# Reading a Binding Interface: A Three-Helix Minibinder on a DUF6974 Domain

## The target and its site

The target was a bacterial protein containing a DUF6974 domain. The binder was a 65-residue minibinder built from three helices.

Target sequence: MLINITIQTFISQNELELSVSRWDQVKHEHMPKLHNLGLERYTTSRIWNQKEKHQLAHIFEYKDQNSMEACLPIWGSIEKLWREKITNKTQSFRGVQIDCLDAADTDG

Starting binder sequence: SEFTEEQEEYLDIYESVIDEYVENGLGDKLLAIFRNFLRRQFSGVSEEERERLFEDFRRALEAAQ

Computed backbone of the complex, before any changes:
């Protein structure tokens, strides 16, 4: 499993919420294509413990590096379709999963 | 068409990002990504046809430079 953690920082809360709303509008059209290429899970959270910052955390779990790379053009095309620029900065961290302990595993 | 609708959509999407990748100096990376993508998603297509798709894409990348 390849894990990508991307922290997205916006200049305002309004731009953060616009970004969330835009993705909500289109996500069902795009997620099947991404899942088919090997995106296993996509989690988005609002970061609340960073004073005076407006941040989303995006956690992408890809089957492997080739799956992540195959998804990059899909993500690129999604951003191109909207053409509207939301001022933000991103920082990405990539790692290979070495362990995963899940509460469901202890029940099964 | 000799490809599924899903396969045609992927090809269109990959072509739509050529200019952006070339402008950022990432054309060679996109080409490598496309070759691996063909191997995985077009595995039911003949090797000859995958090579044709790859060469067409490579030429489109070169034309965008």
């Amino acid at each position: 499993m390849l894990i990508n953690i991307t922290i997205q920082t916006f200049i305002s809360q309004n731009e953060l919420e616009l970004s969330v709303s835009r993705w909500d509008q289109v996500k069902h059209e795009h997620m099947p294509k991404l899942h088919n290429l090997g995106l296993e899970r996509y989690t988005t959270s609002r970061i609340w413990n960073q004073k005076e910052k407006h941040q989303l955390a995006h956690i992408f779990e890809y089957k492997d590096q080739n799956s992540m790379e195959a998804c990059l053009p899909i993500w690129g095309s999604i951003e191109k379709l909207w053409r509207e620029k939301i001022t933000n900065k991103t920082q990405s961290f990539r790692g290979v999963q070495i362990d995963c302990l899940d509460a469901a595993d202890t029940d099964g | 068409s000799e490809f599924t609708e899903e396969q045609e959509e992927y090809l269109d999407i990959y072509e739509s990002v050529i200019d952006e990748y070339v402008e950022n100096g990432l054309g060679d990376k996109l080409l490598a990504i496309f070759r691996n993508f063909l191997r995985r998603q077009f595995s039911g297509v003949s090797e000859e046809e995958r090579e044709r798709l790859f060469e067409d894409f490579r030429r489109a990348l070169e034309a965008a430079q």

All structures and all changes in binding described here were computed; nothing was measured in a laboratory.

The site lay mostly on target helices. It mixed greasy surface (L37, L72, P73, I74) with positive charge (K33, K80, and R94 on a strand), one acid (E69) and polar residues (N36, N66, S77). Binder helices 1 and 2 covered it. From helix 1, Y10 hydrogen-bonded to N36 and to the backbone of K33, Y14 hydrogen-bonded to the backbone of A70 and packed on P73, and V17 packed on P73 and S77. From helix 2, I33 packed on E69, F37 on L37, and R40 and Q41 made polar contacts.

Each variant below was built on the current lead, the best design up to that point.

## The N36 corner and the two-helix face

The first variant carried N24D on helix 1 and Q41H on helix 2. Together they were predicted to be beneficial, and the variant became the current lead. Q41 had hydrogen-bonded to N36 and packed on L37; H41 kept only the packing. N24 and D24 had no steady target contact. Elsewhere, E20 gained a salt bridge with K80, a sensible pairing of opposite charges that may have helped.

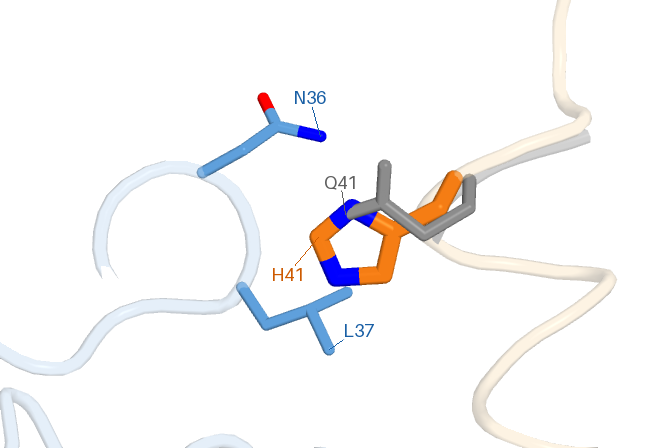
Close-up of Q41H with target residues N36 and L37; the old side chain is gray, the new one orange and the target blue. Throughout, dashed lines are the polar contacts of just the one model drawn; the text follows the consensus of the predictions, so the two can differ.

The next variant combined E6R, Y14R and E20A on helix 1 with I33F on helix 2. It was predicted to impair binding severely, so the lead stayed. Y14 had been on P73 and the A70 backbone, E20 on K80, and I33 on E69, while E6 only grazed N36. The model could not place the new binder reliably, so its contacts cannot be read. Two added arginines and a lost acid probably suited this lysine-bearing surface poorly.

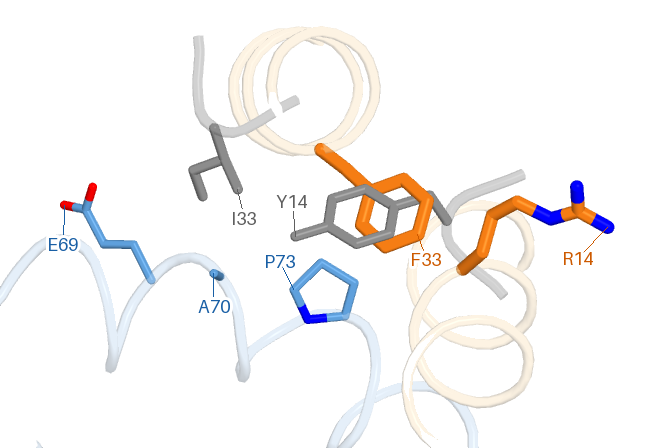
Close-up of Y14R and I33F, with the variant laid onto the earlier design's pose, and target residues E69, A70 and P73.

Y21L on helix 1 was then paired with F37L on helix 2. By the model, this variant was less likely to bind than the lead, which was kept. L21 packed on P73, where Y21 had made only slight contact, but L37 of the binder merely brushed L37 of the target, which F37 had packed against. Y10 also lost its hydrogen bond to the K33 backbone. The smaller, non-aromatic side chain at position 37 may have filled the space less well.

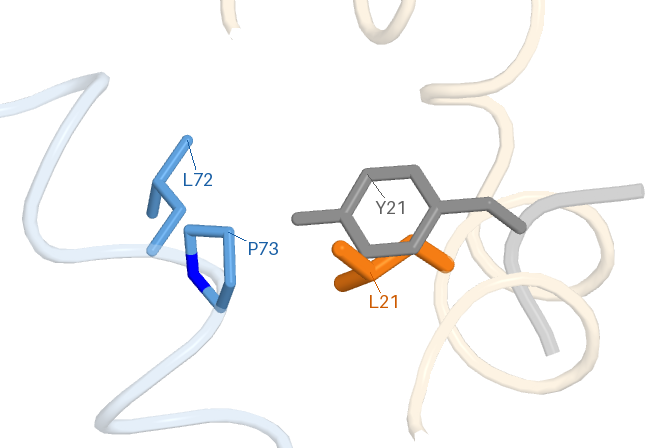
Close-up of Y21L with target residues L72 and P73.

## The P73 patch and position 40

V17Q on helix 1 came with R40Y on helix 2. The pair was predicted to be strongly deleterious, and the lead was unchanged. V17 had packed on P73, G76 and S77; in a shifted pose, Q17 packed on I11 instead. R40 had formed a salt bridge with D64, packed on N66 and hydrogen-bonded to S67, whereas Y40 had no steady contact. A polar side chain was probably a poor replacement for valine against P73.

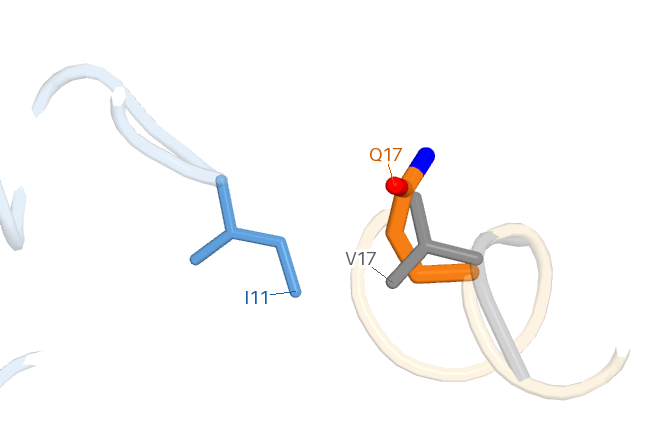
Close-up of V17Q, with the old binder laid onto the new pose, and target residue I11.

Another variant joined E9I, Y14K and V17T on helix 1 to F37P on helix 2. It was much less likely to bind, by the model, and was set aside. The lead's Y14, V17 and F37 all packed on the target, and E9 lightly touched K33. No dependable pose came back, so the replacements' contacts are unknown. Proline tends to disrupt helices, which makes F37P one plausible contributor among four.

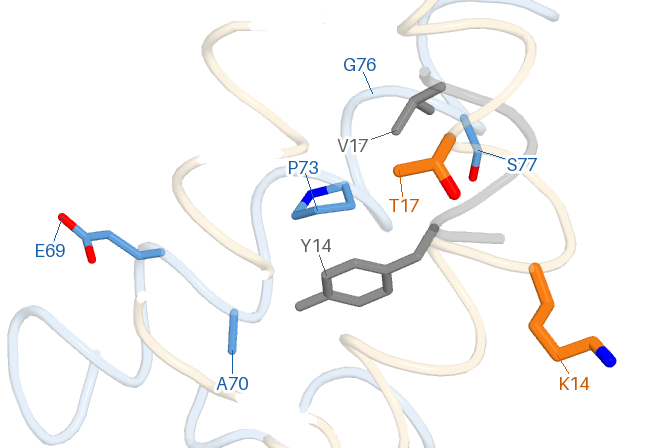
Close-up of Y14K and V17T, with the variant laid onto the earlier design's pose, and target residues E69, A70, P73, G76 and S77.

K29R and R40N, both on helix 2, were tested together. The variant was predicted to improve binding and became the current lead. N40 gave up the salt bridge with D64 and the hydrogen bond to S67, keeping only a light touch on N66. K29 had sat near the like charge of R94; R29 lightly touched L72. The contacts do not explain the gain, since more were lost than made.

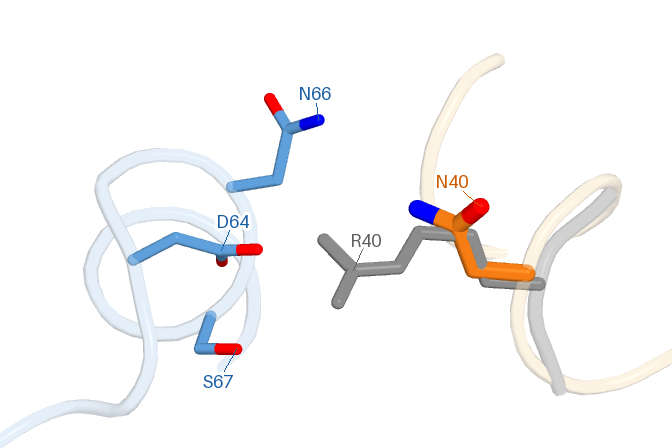
Close-up of R40N with target residues D64, N66 and S67.

## Away from the contact face, and back to it

D12E on helix 1 and F54Y on helix 3 were changed together. The effect was predicted to be neutral, and the lead was retained. Neither position had a steady target contact before or after, which fits the result.

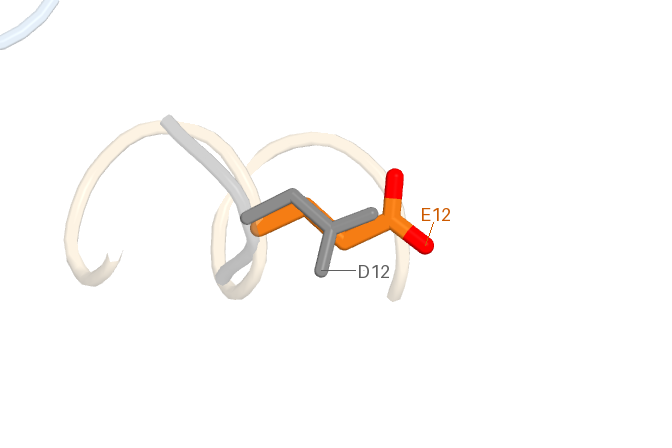
Close-up of D12E, with no target residue close enough to be drawn.

On helix 2, F37Y was combined with N40R, which restored the original arginine. This variant was predicted to be strongly deleterious, and the lead held. F37 had packed on the target's L37, and N40 had only skimmed N66. The new pose was too uncertain to show what either replacement did, or which one mattered.

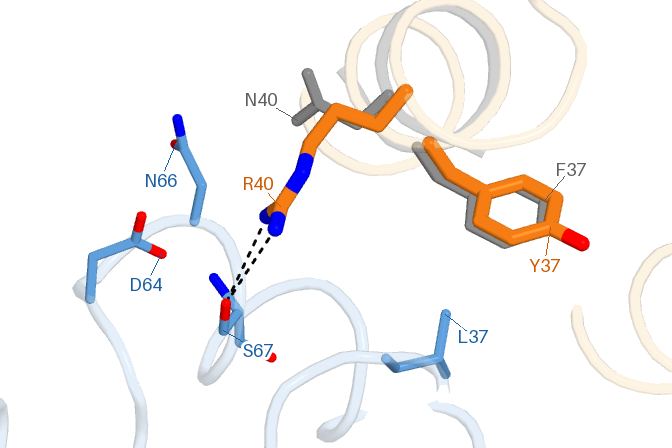
Close-up of N40R and F37Y with target residues L37, D64, N66 and S67.

Y10P on helix 1 was paired with I33A on helix 2. Binding was predicted to be severely impaired, so the lead remained. Y10 had packed on K33, L37 and I74 and hydrogen-bonded to N36 and the K33 backbone; I33 had packed on E69. No trustworthy pose emerged. Proline cannot offer tyrosine's hydroxyl, and alanine is much smaller than isoleucine, so both changes plausibly cost contact.

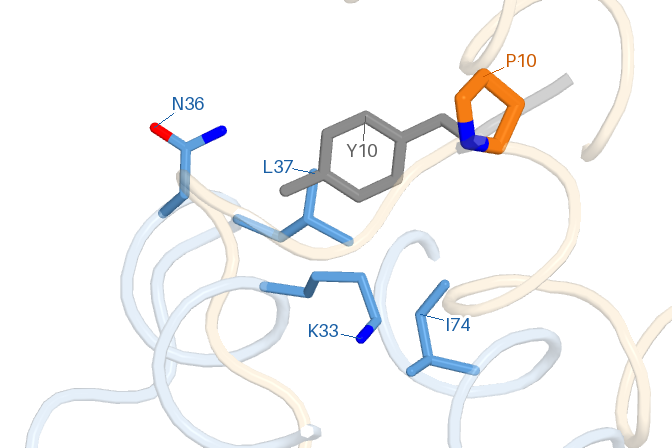
Close-up of Y10P, with the variant laid onto the earlier design's pose, and target residues K33, N36, L37 and I74.

## The K80 end of helix 1

Four helix 1 mutations followed: E6D, S16E, E20R and Y21L. The variant was far less likely to bind, by the model, and the lead stood. D6 lost E6's hydrogen bond to N36. E16 kept the hydrogen bond from the binder's backbone to K80. L21 packed on P73, but Y14 lost its bond to the A70 backbone. R20 packed on G76 and paired with E79, giving up the salt bridge with K80, as expected when a charge is reversed.

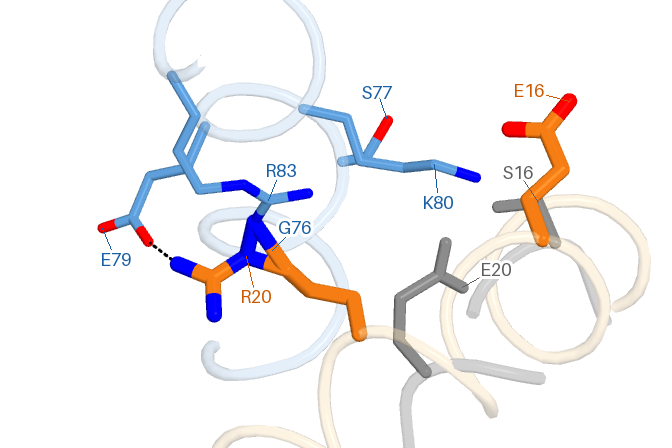
Close-up of E20R and S16E with target residues G76, S77, E79, K80 and R83.

## The start of helix 1 and the Y10 pocket

The next variant held F3L in the leading loop, E6L on helix 1, L26K on helix 2 and G44D in a loop. It was predicted to be beneficial and became the current lead. L6 packed on K33, replacing E6's hydrogen bond to N36. The other three positions had no steady target contact before or after. Packing by L6 may have helped, but the mutations were not separated.

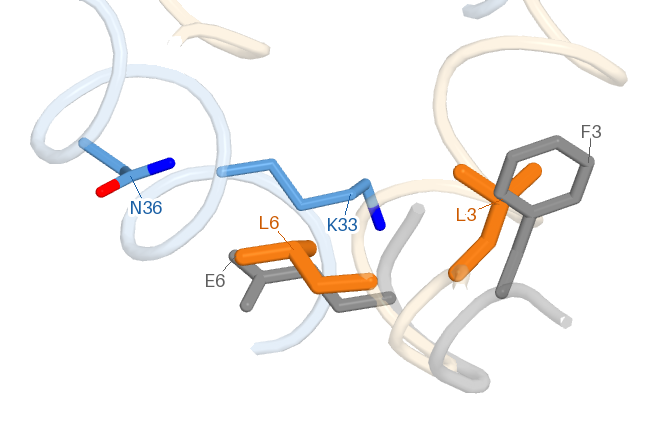
Close-up of E6L and F3L with target residues K33 and N36.

E5P, Y10V, D12E and E15Y, all on helix 1, were then combined. The model predicted much weaker binding, and the lead was kept. V10 still packed on K33 and L37 but lost I74 and both of Y10's hydrogen bonds, since valine has no polar group to make them. Positions 5, 12 and 15 had no steady target contact, though E5P could still have disturbed the helix.

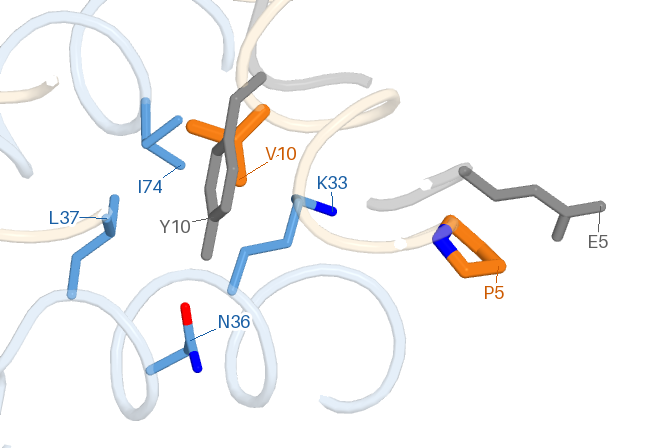
Close-up of Y10V and E5P with target residues K33, N36, L37 and I74.

## Y14, I33 and their neighbors

Y14M on helix 1 was tried with I33L on helix 2. The pair was predicted to be strongly deleterious, leaving the lead in place. Y14 had used both its ring and its hydroxyl, on P73 and the A70 backbone, while I33 packed on E69. Methionine lacks that hydroxyl, a likely loss, but the pose was too uncertain to confirm it.

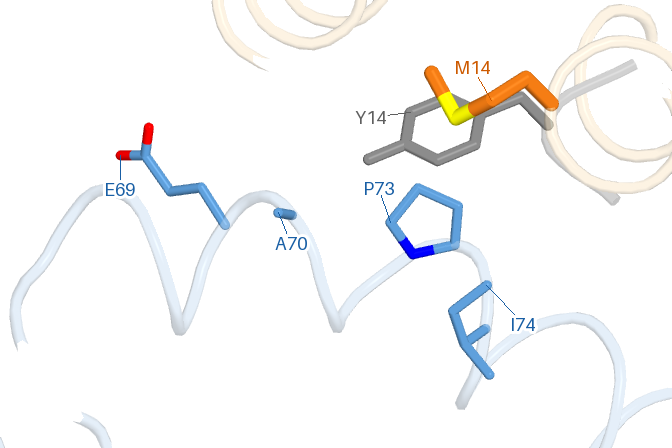
Close-up of Y14M with target residues E69, A70, P73 and I74.

I33L returned alongside E9R on helix 1. Again, the variant was predicted to impair binding severely, and the lead did not change. E9 had lightly touched K33, so R9 placed positive charge near a lysine, a plausible source of repulsion. With no reliable pose, the share due to I33L remains open.

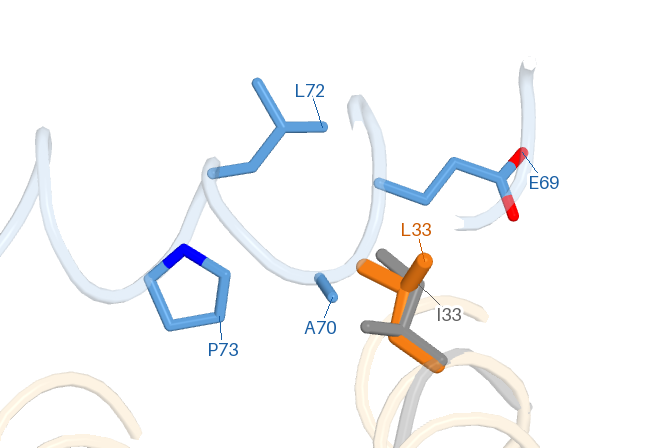
Close-up of I33L, with the variant laid onto the earlier design's pose, and target residues E69, A70, L72 and P73.

S16W and V17Y on helix 1 were joined by L30V and N40Q on helix 2. This variant was much less likely to bind, by the model, and was not adopted. W16 packed on S77 and K80 but lost the backbone hydrogen bond to K80. Y17 only grazed P73, where V17 had packed on P73, G76 and S77. Q40 touched N66 as lightly as N40 had, and V30 lost a slight contact with P73. The larger side chains probably fitted poorly here.

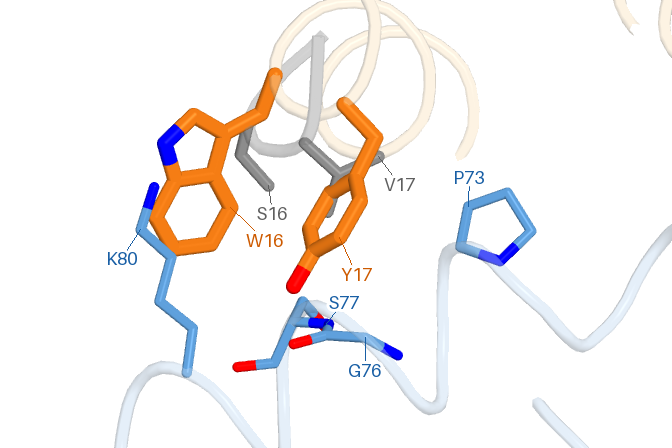
Close-up of V17Y and S16W with target residues P73, G76, S77 and K80.

E20D on helix 1 was paired with F37Y on helix 2. The prediction was strongly deleterious, and the lead survived. D20 kept the salt bridge with K80 and added one with R83, but lost E20's packing on K80. Y37 still packed on L37. These modest changes do not account for so large a drop.

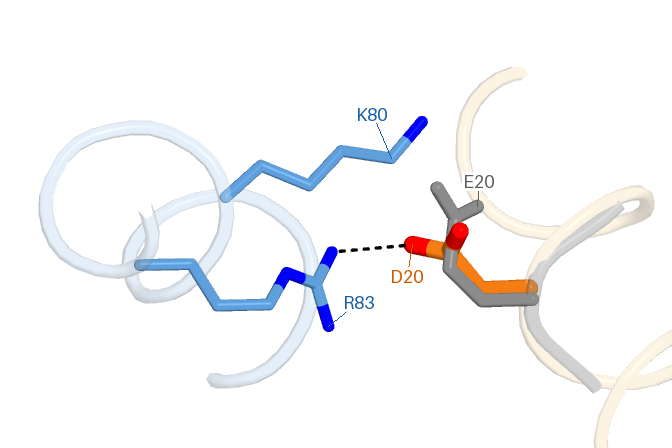
Close-up of E20D with target residues K80 and R83.

Y14R and I33F, seen earlier within a larger set, were next tested as a pair. They were again predicted to be severely deleterious, and the lead was unchanged. The pair was therefore enough to do the damage without E6R or E20A, although the two remained unseparated and the pose unreliable. Arginine's charge was probably a poor match for Y14's place on P73.

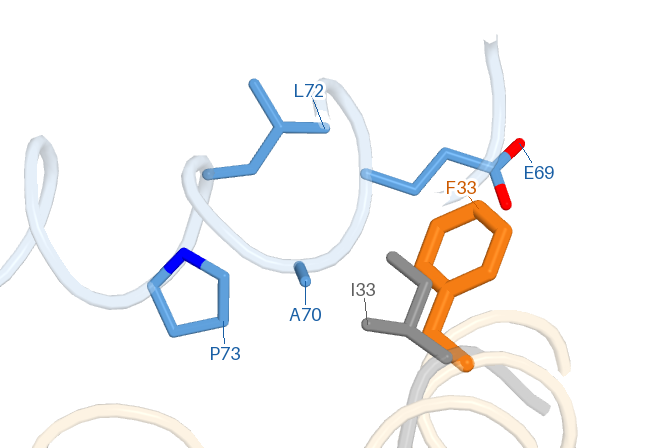
Close-up of I33F, with the variant laid onto the earlier design's pose, and target residues E69, A70, L72 and P73.

Y14F and Y21F, both on helix 1, formed another pair. Binding was predicted to be far worse, so the lead stayed. F14 still packed on P73 but lost the hydrogen bond to the A70 backbone, because phenylalanine has no hydroxyl. F21 gained packing on P73. Contacts by L6, Y10 and E20 with K33 and K80 also weakened, so the loss cannot be pinned on position 14 alone.

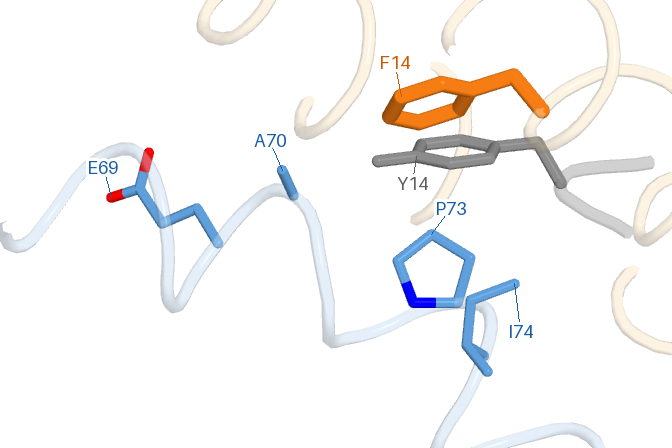
Close-up of Y14F with target residues E69, A70, P73 and I74.

## The complete interface

The best design overall was the lead carrying N24D, Q41H, K29R, R40N, F3L, E6L, L26K and G44D. It was predicted to bind far better than the starting design, with a confidently modelled interface.

Final binder sequence: SELTELQEEYLDIYESVIDEYVEDGKGDRLLAIFRNFLRNHFSDVSEEERERLFEDFRRALEAAQ

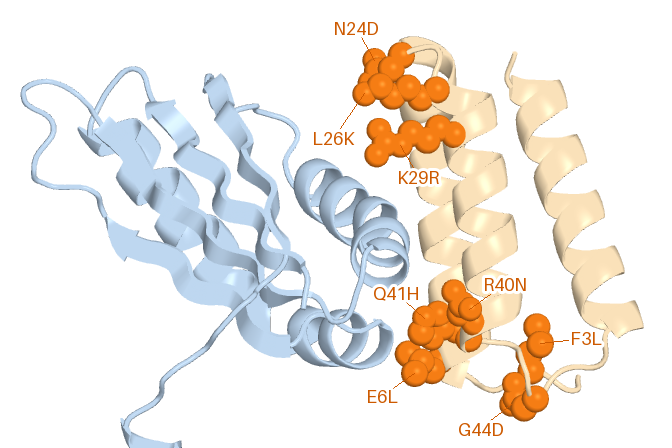
The whole final complex, with the target pale blue, the binder pale orange, and side chains that differ from the start shown as orange spheres.

## What this target wants from a binder

The predictions favor keeping helix 1 as the main contact surface. Tyrosine is favored at positions 10 and 14, where an aromatic ring packs and a hydroxyl can hydrogen-bond to the target; no replacement tried at either was in a successful variant. Position 17 favors a compact, greasy side chain: glutamine, threonine and tyrosine all appeared in failures. Near K80, glutamate at position 20 is favored over alanine, arginine or aspartate. Leucine at position 6 appeared in an improved variant, arginine and aspartate in poor ones.

On helix 2, the predictions favor isoleucine at 33 and phenylalanine at 37. Asparagine at 40 belonged to an improved variant, a reminder that more contacts need not mean better predicted binding.

What to avoid is extra positive charge facing the lysines, proline within the contacting helices, and swaps that remove the hydroxyl of Y10 or Y14. Almost all of these mutations were tested in company, so each preference is a hypothesis worth testing singly.